The target is an ExbD/TolR family protein from Burkholderiales.

Target sequence: PKANGAPTQTPKQPLRLGLDAEGTLYLGDERITAEELATRAAAAAKTDPTTEVQLRADVKVPYGRVAELIGQLQAAGLSRIGFITSTAAPSR

Starting nanobody (VHH), numbered sequentially along the chain: EVQLVESGGGLVQPGGSLRLSCAASGVTLRNNIMGWFRQAPGKGREFVATHATILGIPRTNYADSVKGRFTISRDNAGNSVYLQMNSLRAEDTAVYYCLFLNIRPGSIDGVKMYWGQGTQVTVSS

Folding the sequences together gives this model.
């Protein structure tokens, strides 16, 4: 889709965010701060505003925090957001 | 198409009350978060309150600045949310935006966030 000879775009990795029951924020396995997330989200949006965000949250998460986080992601320019929550008792 | 219709804003004296309403249409009401954010002149947008129904479990959350004064509630049909605002203060003056998060768990693009046009709340003598 770019000029002749341009390399194929590398597939974008989704931003994999997590919120635990206490509201602690993770990117992948890495605990991050809200400031660090803001930096990462803005950079991703600048590179590709269709970057997907995958938000995994404990079912007991404070959902006000979820709404706040999603609003911050949209303010940074990211709107492609998926939400995954755990519904079940622990499984093997 | 999701549409959000807000009402109930207005001018009120300090200590007064207002009730905001937000009706969502075009939604699936299984997993969602509804709520309110506000934006005062010259300030950033601020979380106020949410009512979430996720996996059949309703939960509410409030910003510290409004706890004990504001109450979020939902009608029996579930597609309207209300914000009862009591003991209003000048600091509550803002445009209040209704928020609806439509959630399809497990879908790559399963979260869609929708905003109302905003309703002005002015608390002034």
């Amino acid at each position: 889709p770019k000029a002749n000879g341009a390399p194929t775009q590398t597939p974008k990795q989704p931003l994999r965010l997590g919120l635990d029951a206490e509201g602690t924020l993770y990117l992948g396995d890495e605990r991050i701060t809200a400031e660090e997330l803001a930096t990462r989200a803005a950079a991703a949006a600048k590179t590709d505003p269709t970057t997907e965000v995958q938000l995994r949250a404990d079912v007991k998460v404070p959902y006000g925090r979820v709404a706040e986080l999603i609003g911050q992601l949209q303010a940074a320019g990211l709107s492609r957001i998926g939400f995954i929550t755990s519904t079940a008792a622990p499984s093997r | 198409e999701v549409q959000l219709v807000e009402s109930g804003g207005g001018l009120v004296q300090p200590g007064g009350s207002l009730r905001l309403s937000c009706a969502a249409s075009g939604v699936t009401l299984r997993n969602n978060i509804m709520g309110w954010f506000r934006q005062a002149p010259g300030k950033g947008r601020e979380f106020v309150a949410t009512h979430a129904t996720i996996l059949g479990i309703p939960r509410t959350n409030y910003a510290d600045s409004v706890k004990g004064r504001f109450t979020i509630s939902r009608d029996n049909a579930g597609n309207s949310v209300y914000l009862q605002m009591n003991s209003l203060r000048a600091e509550d003056t803002a445009v209040y935006y209704c928020l609806f998060l439509n959630i399809r768990p497990g879908s790559i693009d399963g979260v869609k966030m929708y905003w109302g046009q905003g309703t002005q709340v002015t608390v002034s003598s």

All structures and binding outcomes here come from computed models of the two proteins together, and none is measured.

Problem: What does the mutation I108→P, in the binder's CDR3 loop, do to predicted affinity?

Solution: It stays about the same. Isoleucine rests against the target's E52, whereas proline only grazes the target's G82, which suggests that the E52 contact contributes little. The starting design remains the parent sequence, the best so far and the basis for the next candidate.

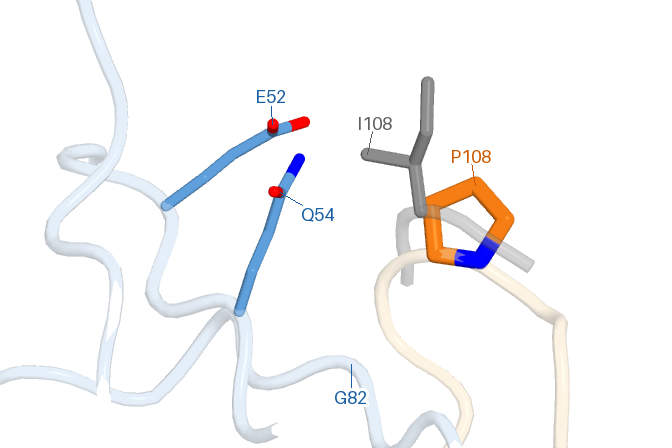
The I108→P mutation, with the old side chain in gray, the new one in orange, and target residues E52, Q54 and G82 in blue. In every panel, a dashed line is a polar contact in that particular model; the text goes by what most predictions agree on, which may be fewer bonds.

Problem: How does I108→V fare at the same position?

Solution: It is predicted to be harmless. Valine is branched like isoleucine but one carbon smaller, and it still reaches the target's E52. With no clear gain, the parent sequence stays.

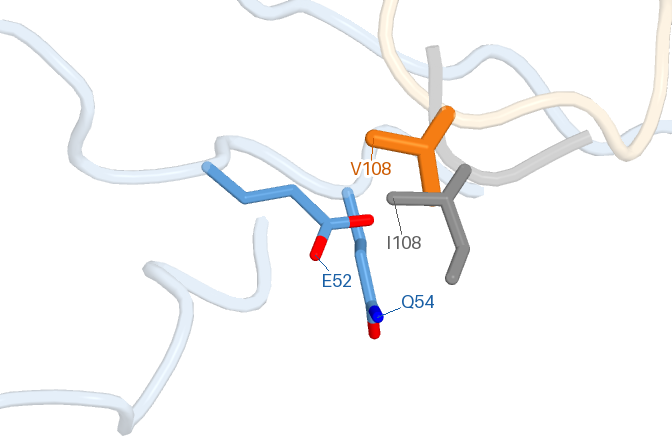
I108→V beside target residues E52 and Q54.

Problem: What happens when I54→V and L55→V in CDR2 are combined with V111→I in CDR3?

Solution: Predicted affinity falls. V54 keeps its contact with the target's Y63, while position 55 switches from target T85 to V59, whose backbone also gains a hydrogen bond from the binder's R59. I111 still lies against target I70, I81 and F83, but loses the backbone hydrogen bond to I81. Poorer pairing with that strand could explain the result, though no mutation is isolated. None is kept.

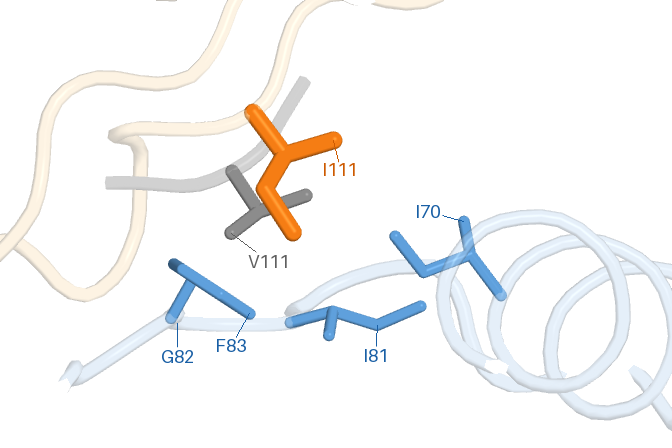
V111→I among target residues I70, I81, G82 and F83.

Problem: How does a candidate with I103→R and D109→L, both in CDR3, compare?

Solution: It is far inferior by the score and is dropped. The model cannot place it reliably, so only the old contacts offer clues. I103 meets the target's F83, and D109 forms a salt bridge with the target's R80. Putting a charge at a hydrophobic contact while removing one from an ion pair may be a mismatch at either site.

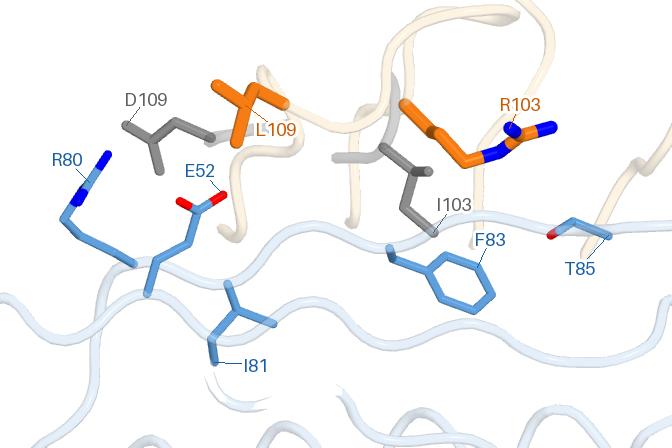
D109→L and I103→R with target residues E52, R80, I81, F83 and T85.

Problem: What about D109→E on its own?

Solution: Predicted affinity is essentially unchanged. Glutamate carries the same negative charge on a longer arm, preserving the salt bridge to the target's R80 but not the close packing against it. The parent sequence keeps D109.

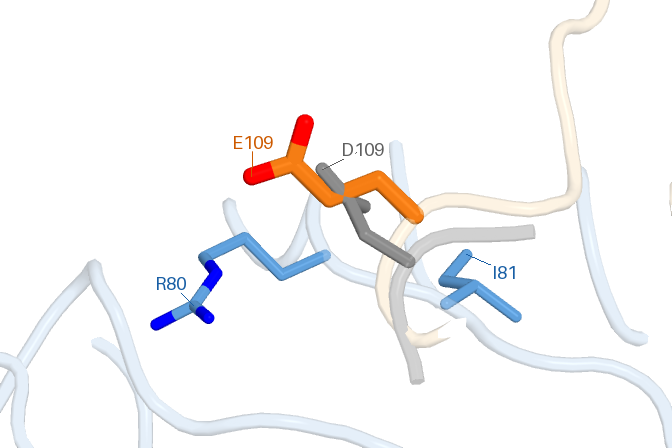
D109→E next to target residues R80 and I81.

Problem: What comes of making I54→R, I103→M and V111→L together?

Solution: The set is predicted to be very harmful, yields no dependable complex, and is discarded. In the parent sequence, I54 touches the target's Y63, I103 its F83, and V111 its I70, I81 and F83. The new charge or the altered shapes may disturb this largely hydrophobic fit, but their effects cannot be separated.

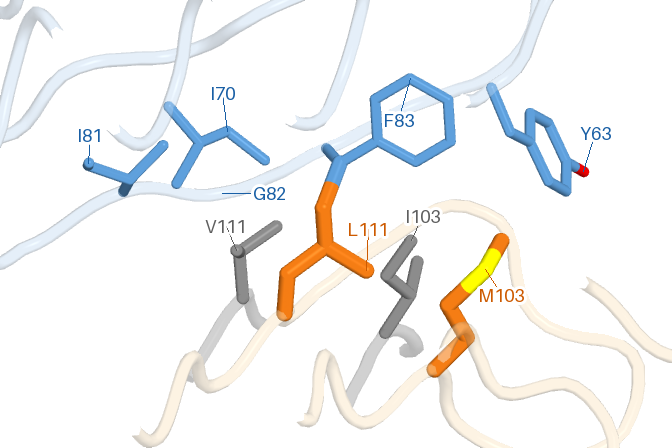
V111→L and I103→M with target residues Y63, I70, I81, G82 and F83.

Problem: How does the binder respond to two aromatic substitutions, L55→F in CDR2 and L101→F in CDR3?

Solution: Predicted affinity is lower, so both leucines stay. Position 55 gives up the target's T85 for a glancing contact with T87. On the target's helix, position 101 keeps I70 but trades A67 for V66. A rigid ring may fit less well than leucine at one or both sites.

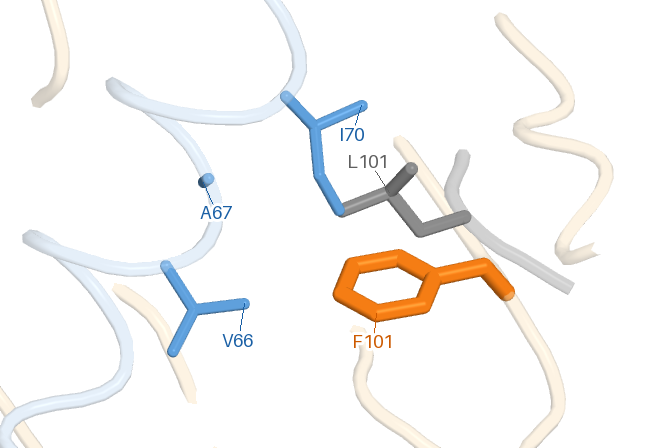
L101→F facing target residues V66, A67 and I70.

Problem: What is the effect of a polar side chain in CDR3, with I108→Q?

Solution: The candidate is about level with the parent sequence and does not replace it. Packing against the target's E52 gives way to a backbone hydrogen bond with its G82. Since proline, valine and glutamine all perform much like isoleucine, position 108 appears tolerant.

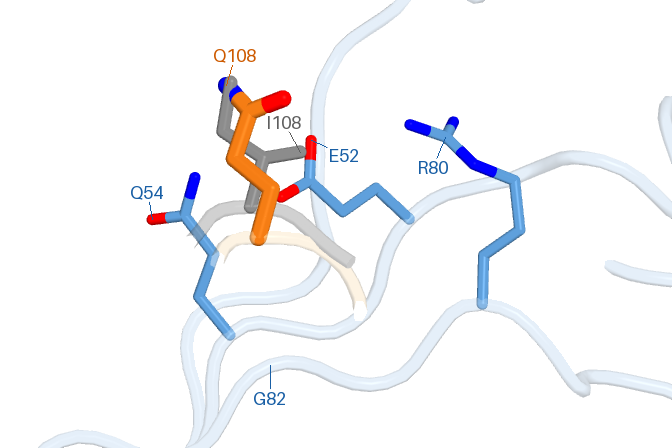
I108→Q near target residues E52, Q54, R80 and G82.

Problem: Where do A52→V in CDR2, plus L101→G and S107→T in CDR3, leave the design?

Solution: Predicted affinity falls sharply, and no trustworthy binding arrangement emerges. Glycine removes the side chain that covers the target's A67 and I70, and valine adds bulk where A52 meets the target's Y63. Either seems a likelier cause than the change at S107, which only brushes target G82 and F83. All three are set aside.

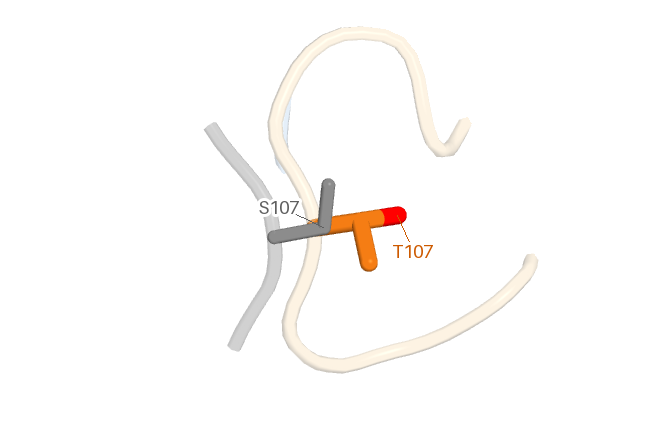
S107→T, with no target residue close enough to be drawn.

Problem: How does the combination of I54→T, S107→L and I108→V perform?

Solution: It is inferior by the score and is not kept. The smaller, more polar T54 hardly reaches the target's Y63. L107 makes only faint contact with target G82 and F83, as serine does, and V108 just skims target E52 and R80. Because I108→V alone is neutral, reduced coverage of Y63 is a plausible explanation.

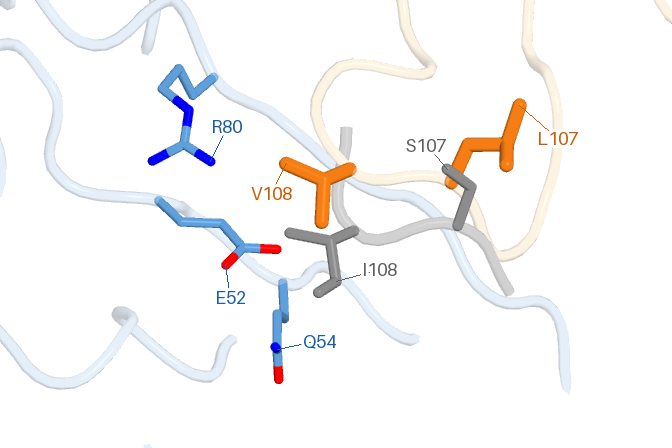
I108→V and S107→L with target residues E52, Q54 and R80.

Problem: What follows from pairing L29→F in CDR1 with D109→N in CDR3?

Solution: Predicted affinity rises, and this candidate becomes the parent sequence. Position 29 has no lasting contact with the target before or after. The uncharged N109 loses the salt bridge to the target's R80 and only lightly touches R80, I81 and G82. These contacts do not explain the gain, and neither mutation can take sole credit, but the salt bridge appears dispensable here.

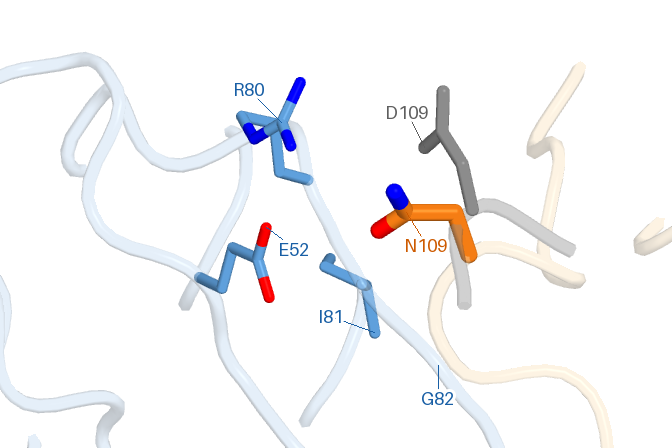
D109→N alongside target residues E52, R80, I81 and G82.

Problem: On this new parent sequence, what does L101→N do?

Solution: It is predicted to be strongly harmful, leaving the binder's placement uncertain. Leucine lies across the target's A67 and I70, whose nonpolar side chains offer no hydrogen bond partners for an amide. This single mutation suggests that position 101 needs a hydrophobic side chain, and leucine is retained.

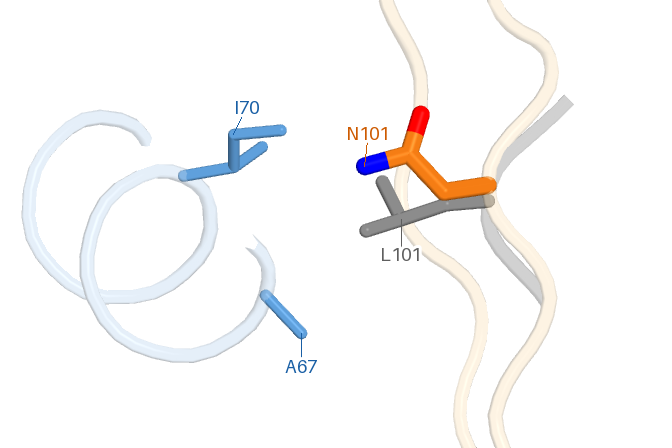
L101→N opposite target residues A67 and I70.

Problem: And L99→V, nearby in CDR3?

Solution: Predicted affinity is lower, and the parent sequence stands. L99 makes only a marginal contact with the target's A67, and the shorter valine makes no stable one. The binder's L101 also loses its hold on A67, so in this background L99 may help position its neighbor.

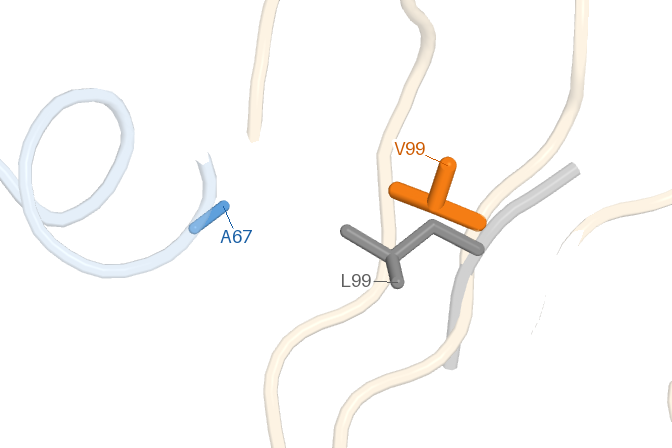
L99→V with target residue A67.

Problem: How does P105→M, in the middle of CDR3, compare?

Solution: It is superior by the score and joins the parent sequence. Proline scarcely reaches the target's F83, while methionine stretches along F83, I84 and T85 on the same strand. Its long, flexible, nonpolar side chain probably helps by burying more of that surface, though removing proline may also free the loop's backbone.

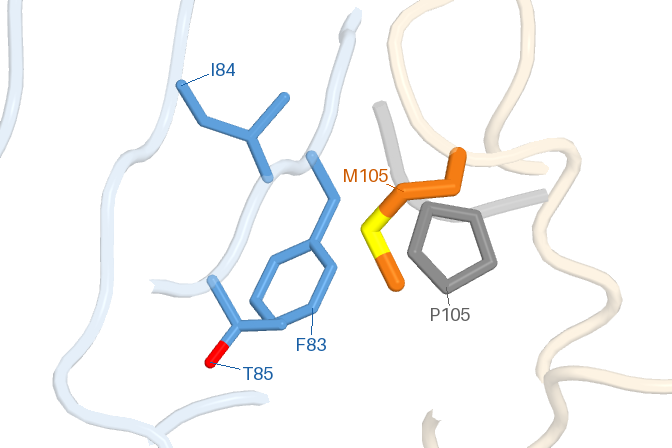
P105→M beside target residues F83, I84 and T85.

Problem: What happens with T50→F in CDR2 together with L101→F?

Solution: Predicted affinity is much lower, with no convincing model of the complex, and the pair is rejected. T50 sits against the target's G64 and hydrogen bonds to its backbone. Phenylalanine lacks the hydroxyl and needs far more room. Crowding is plausible, but L101→F also appears in an earlier inferior candidate and may share the blame.

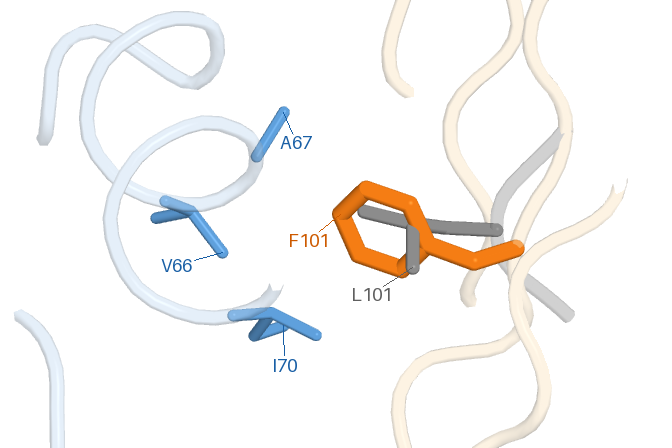
L101→F laid onto the earlier design's pose, with target residues V66, A67 and I70.

Problem: What is the result of T53→I in CDR2 with L99→V and R104→N in CDR3?

Solution: Together they are predicted to be helpful, and all three enter the parent sequence. Positions 53 and 104 make no persistent target contact in either form, and position 99 loses its faint touch on the target's A67, so the contacts leave the gain unexplained. As L99→V alone is unfavorable in an earlier parent sequence, the other changes may outweigh or alter its effect, perhaps through loop shape.

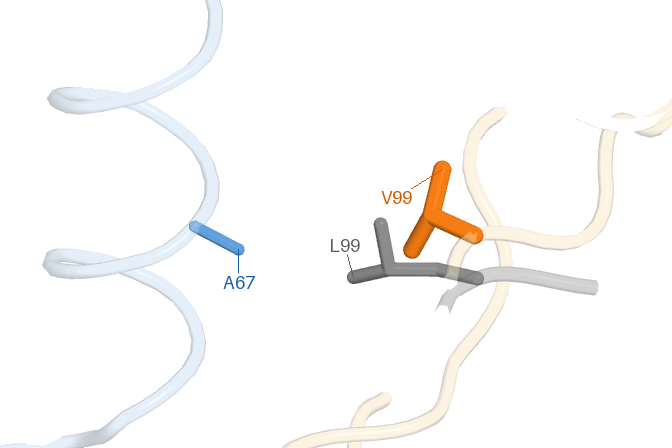
L99→V shown near target residue A67.

Problem: How does a candidate carrying L55→I, R59→G and I108→V fare?

Solution: By the score it is far inferior, and it goes no further. Glycine removes the packing of the binder's R59, in CDR2, against target K60 and Y63. I55 sits closer against target T85, V108 only grazes target E52 and R80, and the binder's M105 loses target I84. Losing the long arginine side chain is a reasonable suspect, although it is not tested alone.

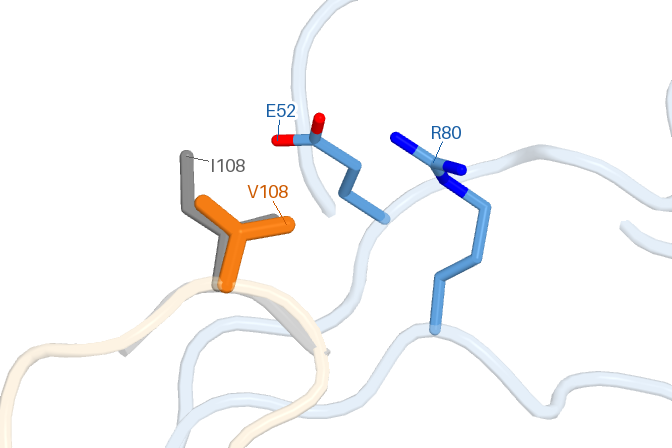
I108→V with target residues E52 and R80.

Problem: What does adding a side chain in CDR3, through G110→R, do?

Solution: Predicted affinity falls steeply, so glycine stays. G110 makes a backbone hydrogen bond with the target's I81. Arginine presses against target R80 and I81 but loses that bond and brings its positive charge close to that of R80. Elsewhere, the binder's I108 gains target G82 and I84, and N109 gains a backbone bond to target F83, while L101 loses target A67 and M105 loses target F83 and I84. Repulsion and a rearranged loop probably outweigh the new contacts.

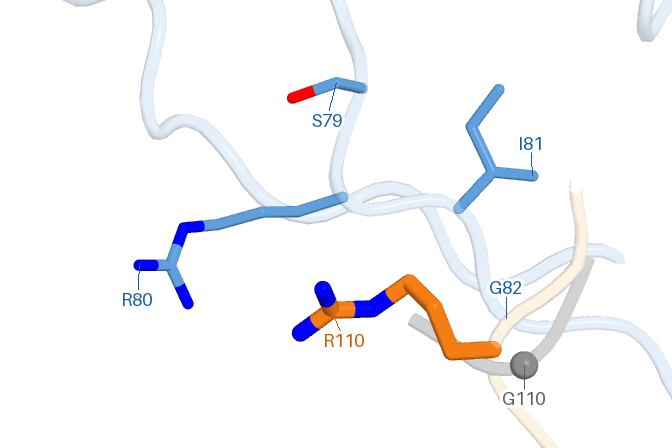
G110→R among target residues S79, R80, I81 and G82.

The best design overall carries L29→F, T53→I, L99→V, R104→N, P105→M and D109→N. Its predicted affinity is far higher than that of the starting nanobody, and its interface is modelled with confidence.

Final sequence: EVQLVESGGGLVQPGGSLRLSCAASGVTFRNNIMGWFRQAPGKGREFVATHAIILGIPRTNYADSVKGRFTISRDNAGNSVYLQMNSLRAEDTAVYYCVFLNINMGSINGVKMYWGQGTQVTVSS

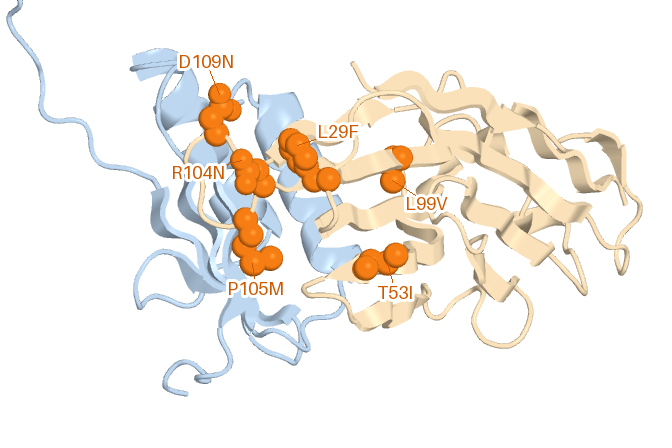
The whole final complex, with the target in pale blue, the binder in pale orange, and side chains that differ from the start as orange spheres.

The predictions favor a binder that covers both the target's helix, from Y63 to G71, and its strand, from R80 to T85. On the helix, they prefer leucine at binder position 101 against target A67 and I70, which the binder's M113 also covers. The binder's I33, A52, I54 and R59 surround target Y63, its small T50 hydrogen bonds to target G64, and its framework residues F37 and F47 add aromatic packing. Support for these other positions is less direct, since they are changed only in combinations or not at all.

Along the strand, the models favor backbone hydrogen bonds from the binder's G106, G110 and V111 to target F83 and I81, with hydrophobic I103, M105 and V111 gathered around target F83. Methionine at 105 is the one gain traced to a single mutation. Binder position 108 accepts varied side chains, and 109 need not be acidic.

The predictions argue most directly against a polar side chain like asparagine at binder position 101 and a bulky positive one at 110, next to the target's R80. More tentatively, they discourage aromatic rings at binder positions 50 and 101, arginine at 54 or 103, and cutting 59 or 101 back to glycine.